User: The target is flavin reductase from Eubacteriales.

Target sequence: MDLKRLGQISDSFNLQMPKGVFLSARDEDKDNVMTIGWGSIGVMWGKPVLTVVVRYSRYTAELLKNSDVFTVSVPKAGDMKEELRICGKVSGRDMDKFEKAGLTKAQGRTVNAPVILGCETQFECKILYRQSMEPNLLDGEIDKRHYTDHDYHVFYIGEIVDCY

Starting binder: SRRKRRLERDAERLYREMVESGVSKTFVEKVMEDLAVLLRVGNYDKAEEIINYFLRKLKKEREAQ

The two are predicted to dock like this:
């Protein structure tokens, strides 16, 4: 993915992110999708990257312990609102979220993780770096506002190896 | 310090209670990593807050069963 293409898609990505996008991962024969509303797109180490965050308690965090890839599927603005709601609330540990939300998955064309058909943009990513938050380093107001349950996030920085 | 050693014992108790309650292995590991860093850097107030939050939450969950 070249930097001109990255610049062309960054505005739409950033506008949709707070409304929700799908993060998917796979560990062997287990996969999952979840809604995320926080993340970034940019350049790190001279590569186009996505940064995504997953709370400690989410099933996707367990899958990502044994996988070095993930996908982000971006719905068209205003689309898939119910699907995003379901994937943000229920746990894939106890059910098939793709089925529950009525999502059609396909195999990623570059990485071994599913993508969500019907989304406007697919990002397939290879993890370059992962880091659990350190509460001691977190801004106090962010901690009080977003982490009263102490269910902090793991950061994953992935190179965008395919975008379509 | 004496406070650090007490909080280390409290964190060990929390670990055992989380495991006995069936809390996911990943979640337990991440919480314990956070506590280890906090104790190492001397942020005992935040460590105590986290430990007490989870011990109270686990107690409430046991009583609701």

Reply: All structures and effects on binding here are computed predictions, with no experimental measurement behind them.

User: The binder's Thr26, in helix 2, rests against the target's Glu62 and Lys65. Is Thr26Asp a favourable change?

Reply: No, it is predicted to be unfavourable. Asp26 forms a salt bridge with the target's Lys65 and a backbone hydrogen bond to Tyr56, but the binder's Phe27, Glu29 and Lys30 each lose a contact. A negative charge near Glu62 may unsettle this stretch.

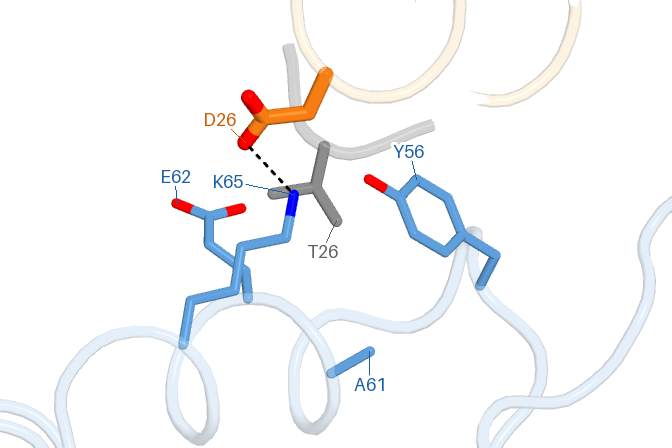
Thr26Asp near Tyr56, Glu62 and Lys65, with the old side chain gray, the new one orange and target residues blue. Each close-up shows one of several predicted models, with close polar atoms joined by dashes; some don't hold up in repeat predictions, and the text doesn't count them.

User: Asp34, in helix 2, hydrogen-bonds to the target's Tyr56 and packs against it and Pro135. Does Asp34Glu improve complementarity?

Reply: No, predicted binding worsens sharply. Glu34 keeps those contacts and adds the target's Tyr152, so the contacts don't explain the drop. Perhaps the longer side chain fits only with strain.

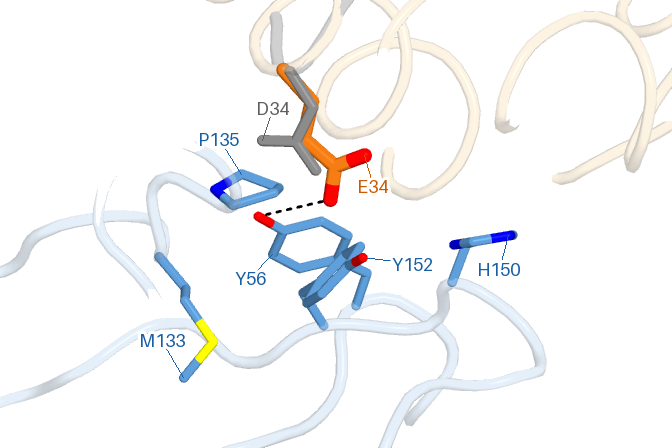
Asp34Glu with the target's Tyr56, Pro135 and Tyr152.

User: Back at Thr26, beside the target's Glu62 and Lys65, is Thr26Lys worse than the best design so far?

Reply: Yes, it is predicted to be far worse. Lys26 puts a positive charge close to the target's Lys65, and the binder's Glu29, Lys30 and Asp34 lose their polar links to Lys65, Ser132 and Tyr56 respectively. Repulsion probably disturbs the helix's fit.

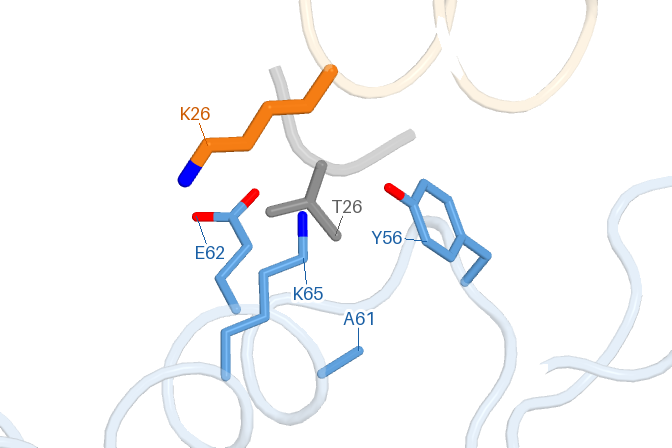
Thr26Lys with the target's Glu62 and Lys65.

User: Met18, in helix 1, has no steady contact with the target. What's the outcome of Met18Phe?

Reply: A predicted improvement, so Phe18 is carried forward. It makes no steady target contact either, though the binder's Ser24 gains a hydrogen bond to the target's Glu62. The effect seems indirect, perhaps through firmer packing within the binder.

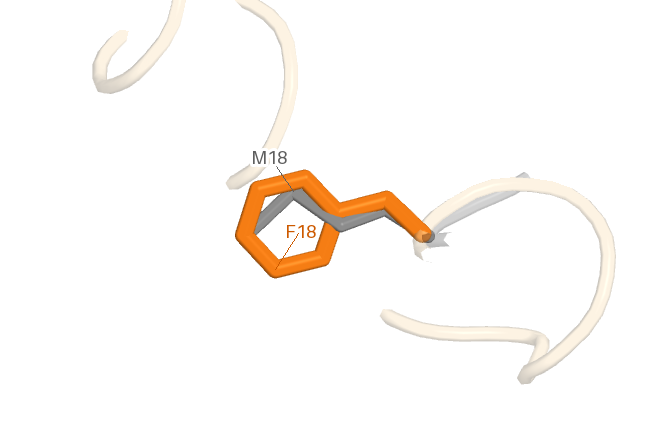
Met18Phe, with no target residue close enough to be drawn.

User: Glu29, in helix 2, forms a salt bridge with the target's Lys65. Is Glu29Lys predicted to bind more strongly?

Reply: No, it appears to bind more weakly. Lys29 finds no steady partner on the target, and losing the charge pair is the likely cost.

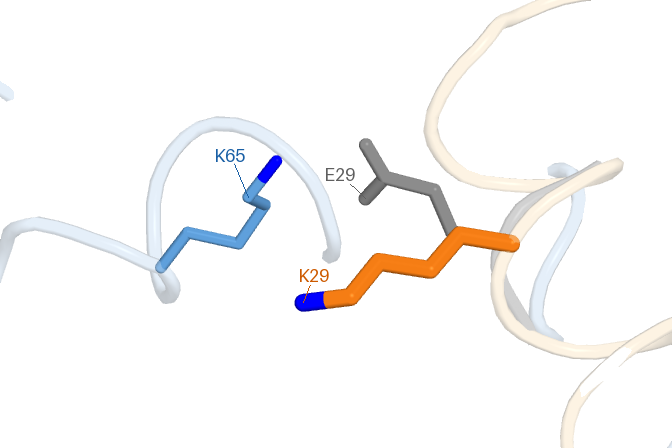
Glu29Lys with the target's Lys65.

User: Lys46, in helix 3, makes a salt bridge with the target's Asp143. What's the verdict on Lys46Ser?

Reply: Unfavourable, with weaker predicted binding. Ser46 has no lasting target contact, and the binder's Val41 comes away from the target's Asn136. Serine probably lacks the reach and charge to hold Asp143.

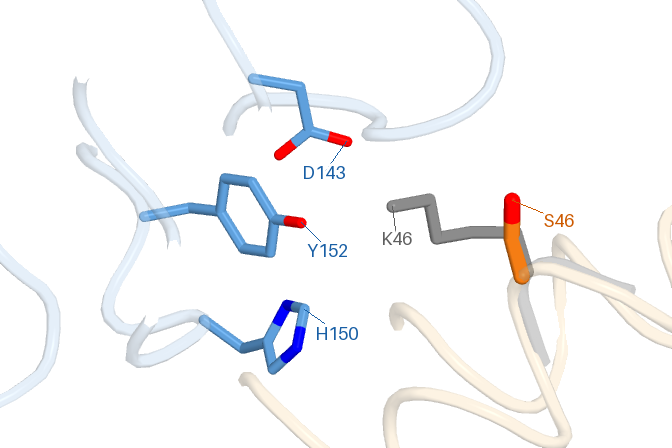
Lys46Ser with the target's Asp143, His150 and Tyr152.

User: Would Thr26Val be favourable, given that the threonine lies against the target's Glu62 and Lys65?

Reply: It is predicted to be neutral, so Thr26 stays. Val26 packs on Glu62 alone. Valine resembles threonine in shape, which suggests that being compact and uncharged matters more here than the hydroxyl.

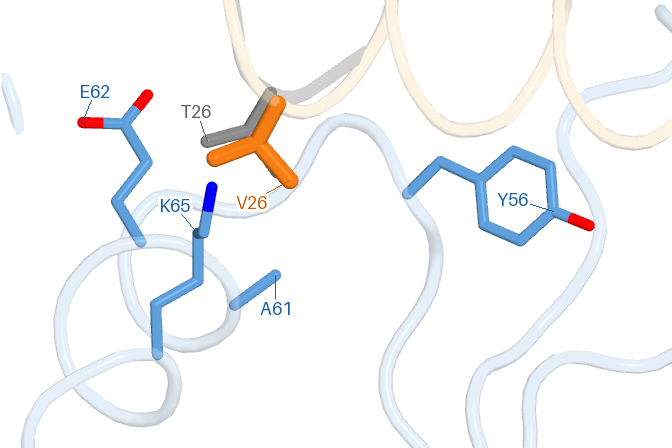
Thr26Val with the target's Ala61, Glu62 and Lys65.

User: Leu38, in helix 2, sits against the target's Asn136. Does Leu38Tyr improve the fit?

Reply: No, modelled binding gets much worse. Tyr38 packs on the target's Pro135 and Asn136 and hydrogen-bonds to their backbone, but the binder's Val41 and Asn43 lose their packing and hydrogen bond, respectively, with Asn136. The bulky ring may crowd them out.

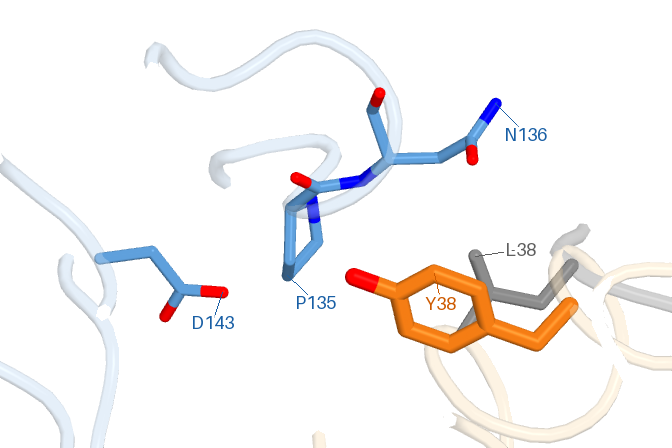
Leu38Tyr with the target's Pro135 and Asn136.

User: Lys30, in helix 2, packs on the target's Tyr56 and Val154 and hydrogen-bonds to Ser132. Is Lys30Asn worse than the best design so far?

Reply: No, the prediction is about equivalent, and it is not adopted. Asn30 keeps only Tyr56, while the binder's Thr26 gains contact with the target's Ala61, and Val31 with Tyr56. These gains may offset the losses.

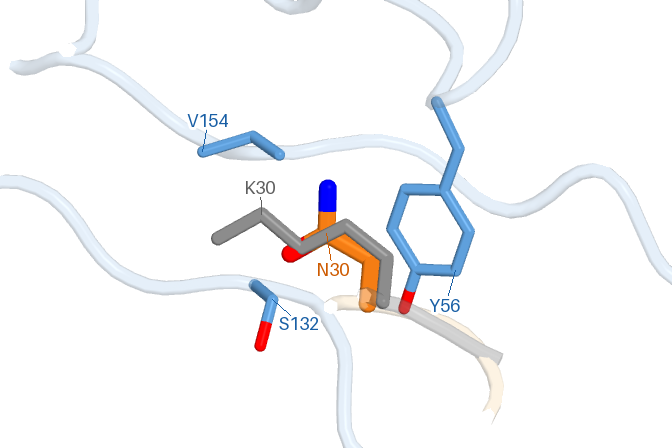
Lys30Asn with the target's Tyr56, Ser132 and Val154.

User: Glu49, in helix 3, leans on the target's His150. What comes of Glu49Tyr?

Reply: A large reduction in predicted binding. Tyr49 still packs on His150, so the contacts leave this unexplained. The acidic group may matter, either near the histidine or within the binder.

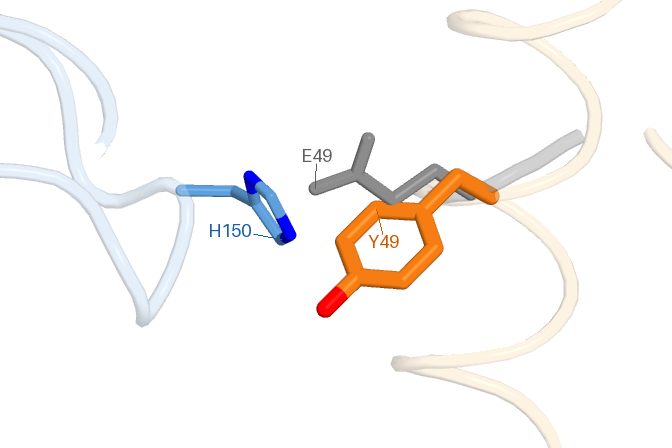
Glu49Tyr with the target's His150.

User: Returning to Lys30 and its contacts with the target's Tyr56, Ser132 and Val154, is Lys30Tyr expected to bind more strongly?

Reply: Yes, it appears to, and Tyr30 joins Phe18 in the best design so far. The ring packs against all three residues plus the target's Lys65, and the binder's Thr26 picks up Ala61. Covering this partly hydrophobic patch plausibly outweighs the lost hydrogen bond to Ser132.

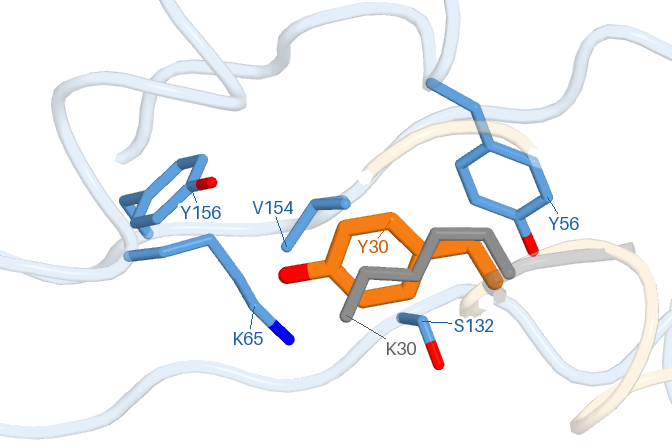
Lys30Tyr with the target's Tyr56, Lys65, Ser132 and Val154.

User: Ile50, in helix 3, touches the target's His150. What's the verdict on Ile50Tyr?

Reply: Unfavourable, as computed binding weakens. Tyr50 packs on the target's Pro135, His150 and Tyr152 and hydrogen-bonds to Tyr152. Those gains don't account for the result, though fitting a larger ring may carry a cost.

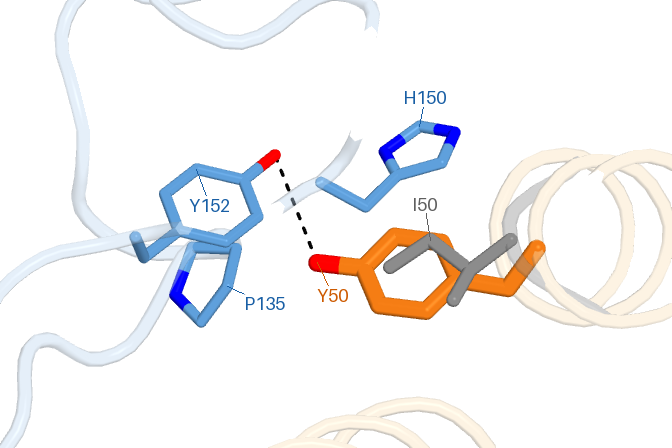
Ile50Tyr with the target's Pro135, His150 and Tyr152.

User: Val31, in helix 2, only grazes the target's Tyr56. Is Val31Thr a favourable change?

Reply: It is predicted neither to help nor to harm, so Val31 remains. Thr31 is just as marginal against Tyr56, probably because the shape hardly changes.

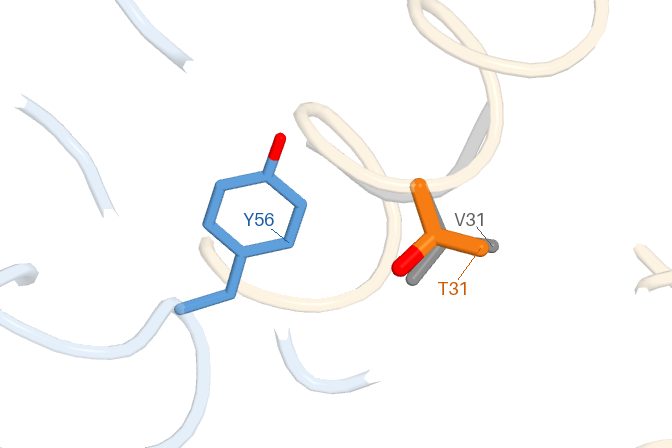
Val31Thr with the target's Tyr56.

User: Val37, also in helix 2, just brushes the target's Glu134. Does Val37Thr improve complementarity?

Reply: No, predicted binding is essentially unchanged, and Val37 is kept. Thr37 does settle against Glu134, but this contact apparently adds little.

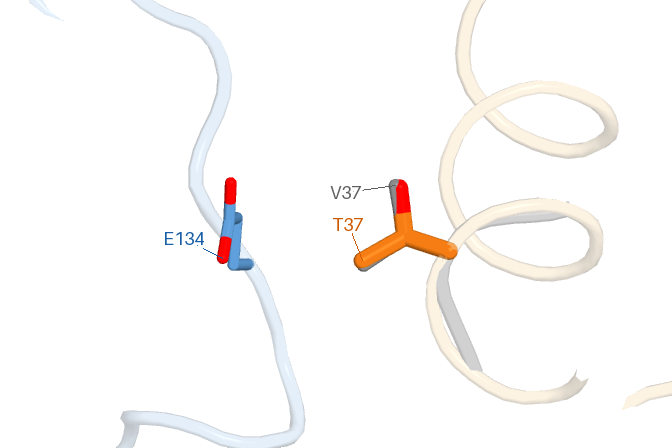
Val37Thr with the target's Glu134.

User: Leu38 still packs on the target's Asn136. Is Leu38Asn worse than the best design so far?

Reply: Yes, far worse in the prediction. Asn38 scarcely reaches the target's Pro135 and Asn136, and the binder's Val41 and Asn43 again lose Asn136. Since tyrosine does similar damage, leucine's size and nonpolar shape seem to support this whole cluster.

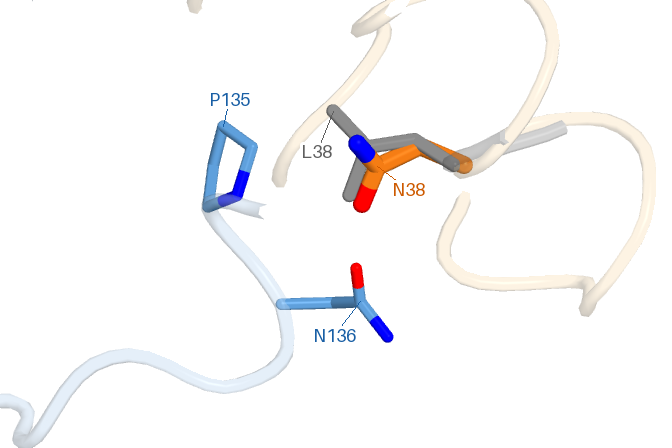
Leu38Asn with the target's Pro135 and Asn136.

User: Tyr53, in helix 3, lies against the target's Asp149 and His150. What's the outcome of Tyr53Asp?

Reply: No meaningful shift is predicted, so Tyr53 stays. Asp53 gives up Asp149 but packs on His150 and hydrogen-bonds to it, which may compensate for the missing ring.

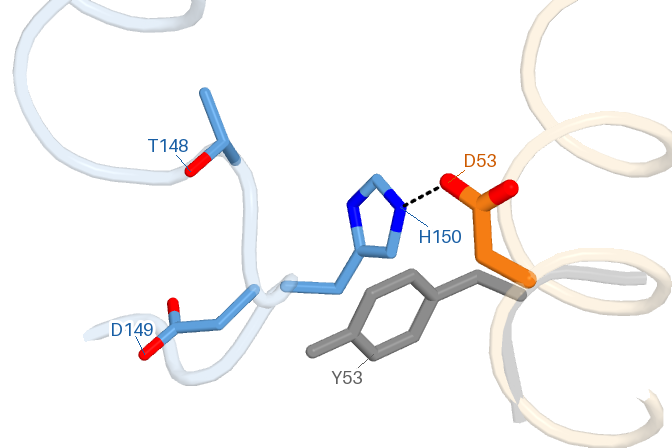
Tyr53Asp with the target's Thr148, Asp149 and His150.

User: Ser24, in the loop before helix 2, now makes only faint contact with the target's Glu62 and Arg93. Is Ser24Gln predicted to bind more strongly?

Reply: No, it appears comparable and is not carried forward. Gln24 packs on Arg93 and hydrogen-bonds to it, but such a bond may gain little if it competes with water.

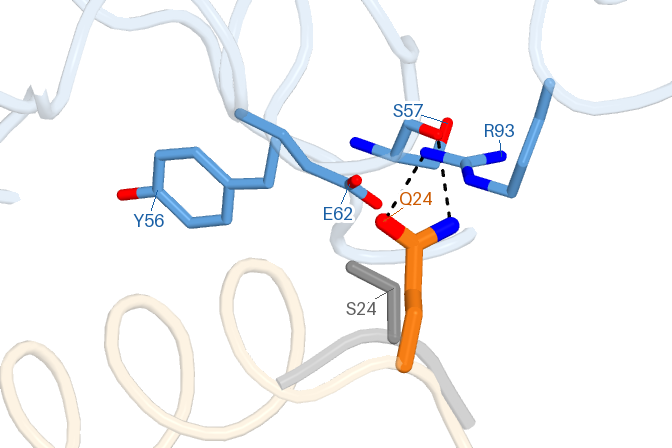
Ser24Gln with the target's Glu62 and Arg93.

User: Phe54, in helix 3, rests on the target's His150. What's the verdict on Phe54Leu?

Reply: Neutral in the prediction, so Phe54 remains. Leu54 loses His150 and only skims the target's Asp149, while the binder's Thr26 and Phe27 gain hydrogen bonds to the backbone of the target's Tyr56. The changes may cancel.

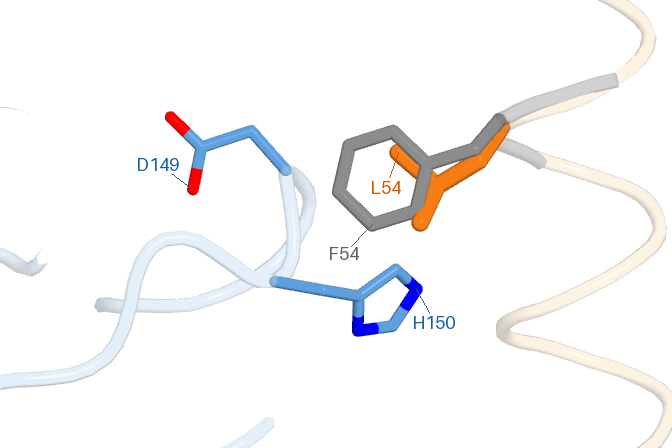
Phe54Leu with the target's Asp149 and His150.

User: Tyr30 covers the target's Tyr56, Lys65, Ser132 and Val154. Is Tyr30Leu a favourable change?

Reply: It is predicted to be neutral, and Tyr30 is retained. Leu30 keeps only Tyr56 and Val154, suggesting that hydrophobic packing on that pair supplies much of this position's value.

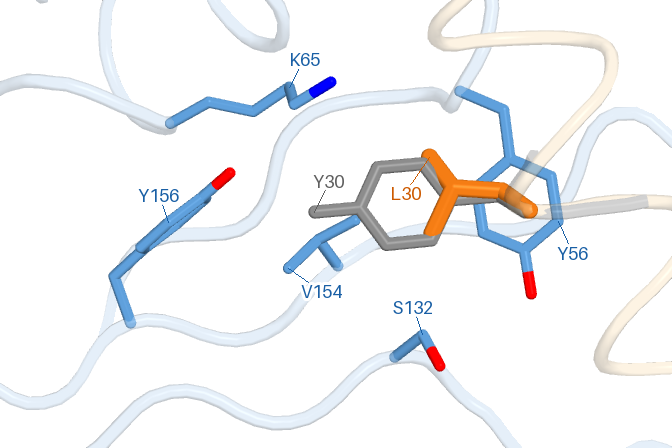
Tyr30Leu with the target's Tyr56, Lys65, Ser132 and Val154.

User: Which design comes out best overall?

Reply: The Met18Phe/Lys30Tyr variant, which has a confidently modelled interface and is predicted to bind better than the start.

Final sequence: SRRKRRLERDAERLYREFVESGVSKTFVEYVMEDLAVLLRVGNYDKAEEIINYFLRKLKKEREAQ

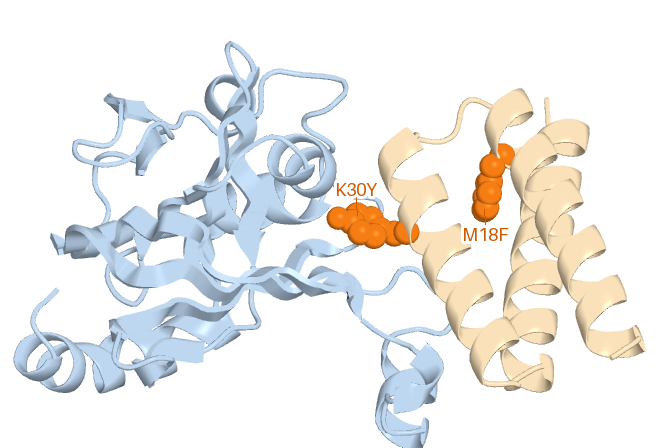
The final complex, with the target pale blue, the binder pale orange and side chains that differ from the start as orange spheres.

User: What does this target want from a binder?

Reply: The predictions favour a helix 2 that packs around the target's Tyr56, using Phe27, a tyrosine or leucine at 30, and Asp34 rather than the longer glutamate. Position 26 suits a compact, uncharged threonine or valine, while Glu29 supplies a negative partner for the target's Lys65. Further along, Leu38 appears to keep the binder's Val41 and Asn43 against the target's Asn136.

In helix 3, they favour Lys46 opposite the target's Asp143, with Glu49 and Ile50 against His150. The binder's positions 24, 31, 37, 53 and 54 tolerate the replacements tried, and Phe18 seems to help from outside the interface.

The changes they argue against are aspartate or lysine at 26, breaking either salt bridge, asparagine at 38, and tyrosine at 38, 49 or 50. Extra contacts alone do not reliably improve predicted binding, particularly when neighbouring residues lose theirs.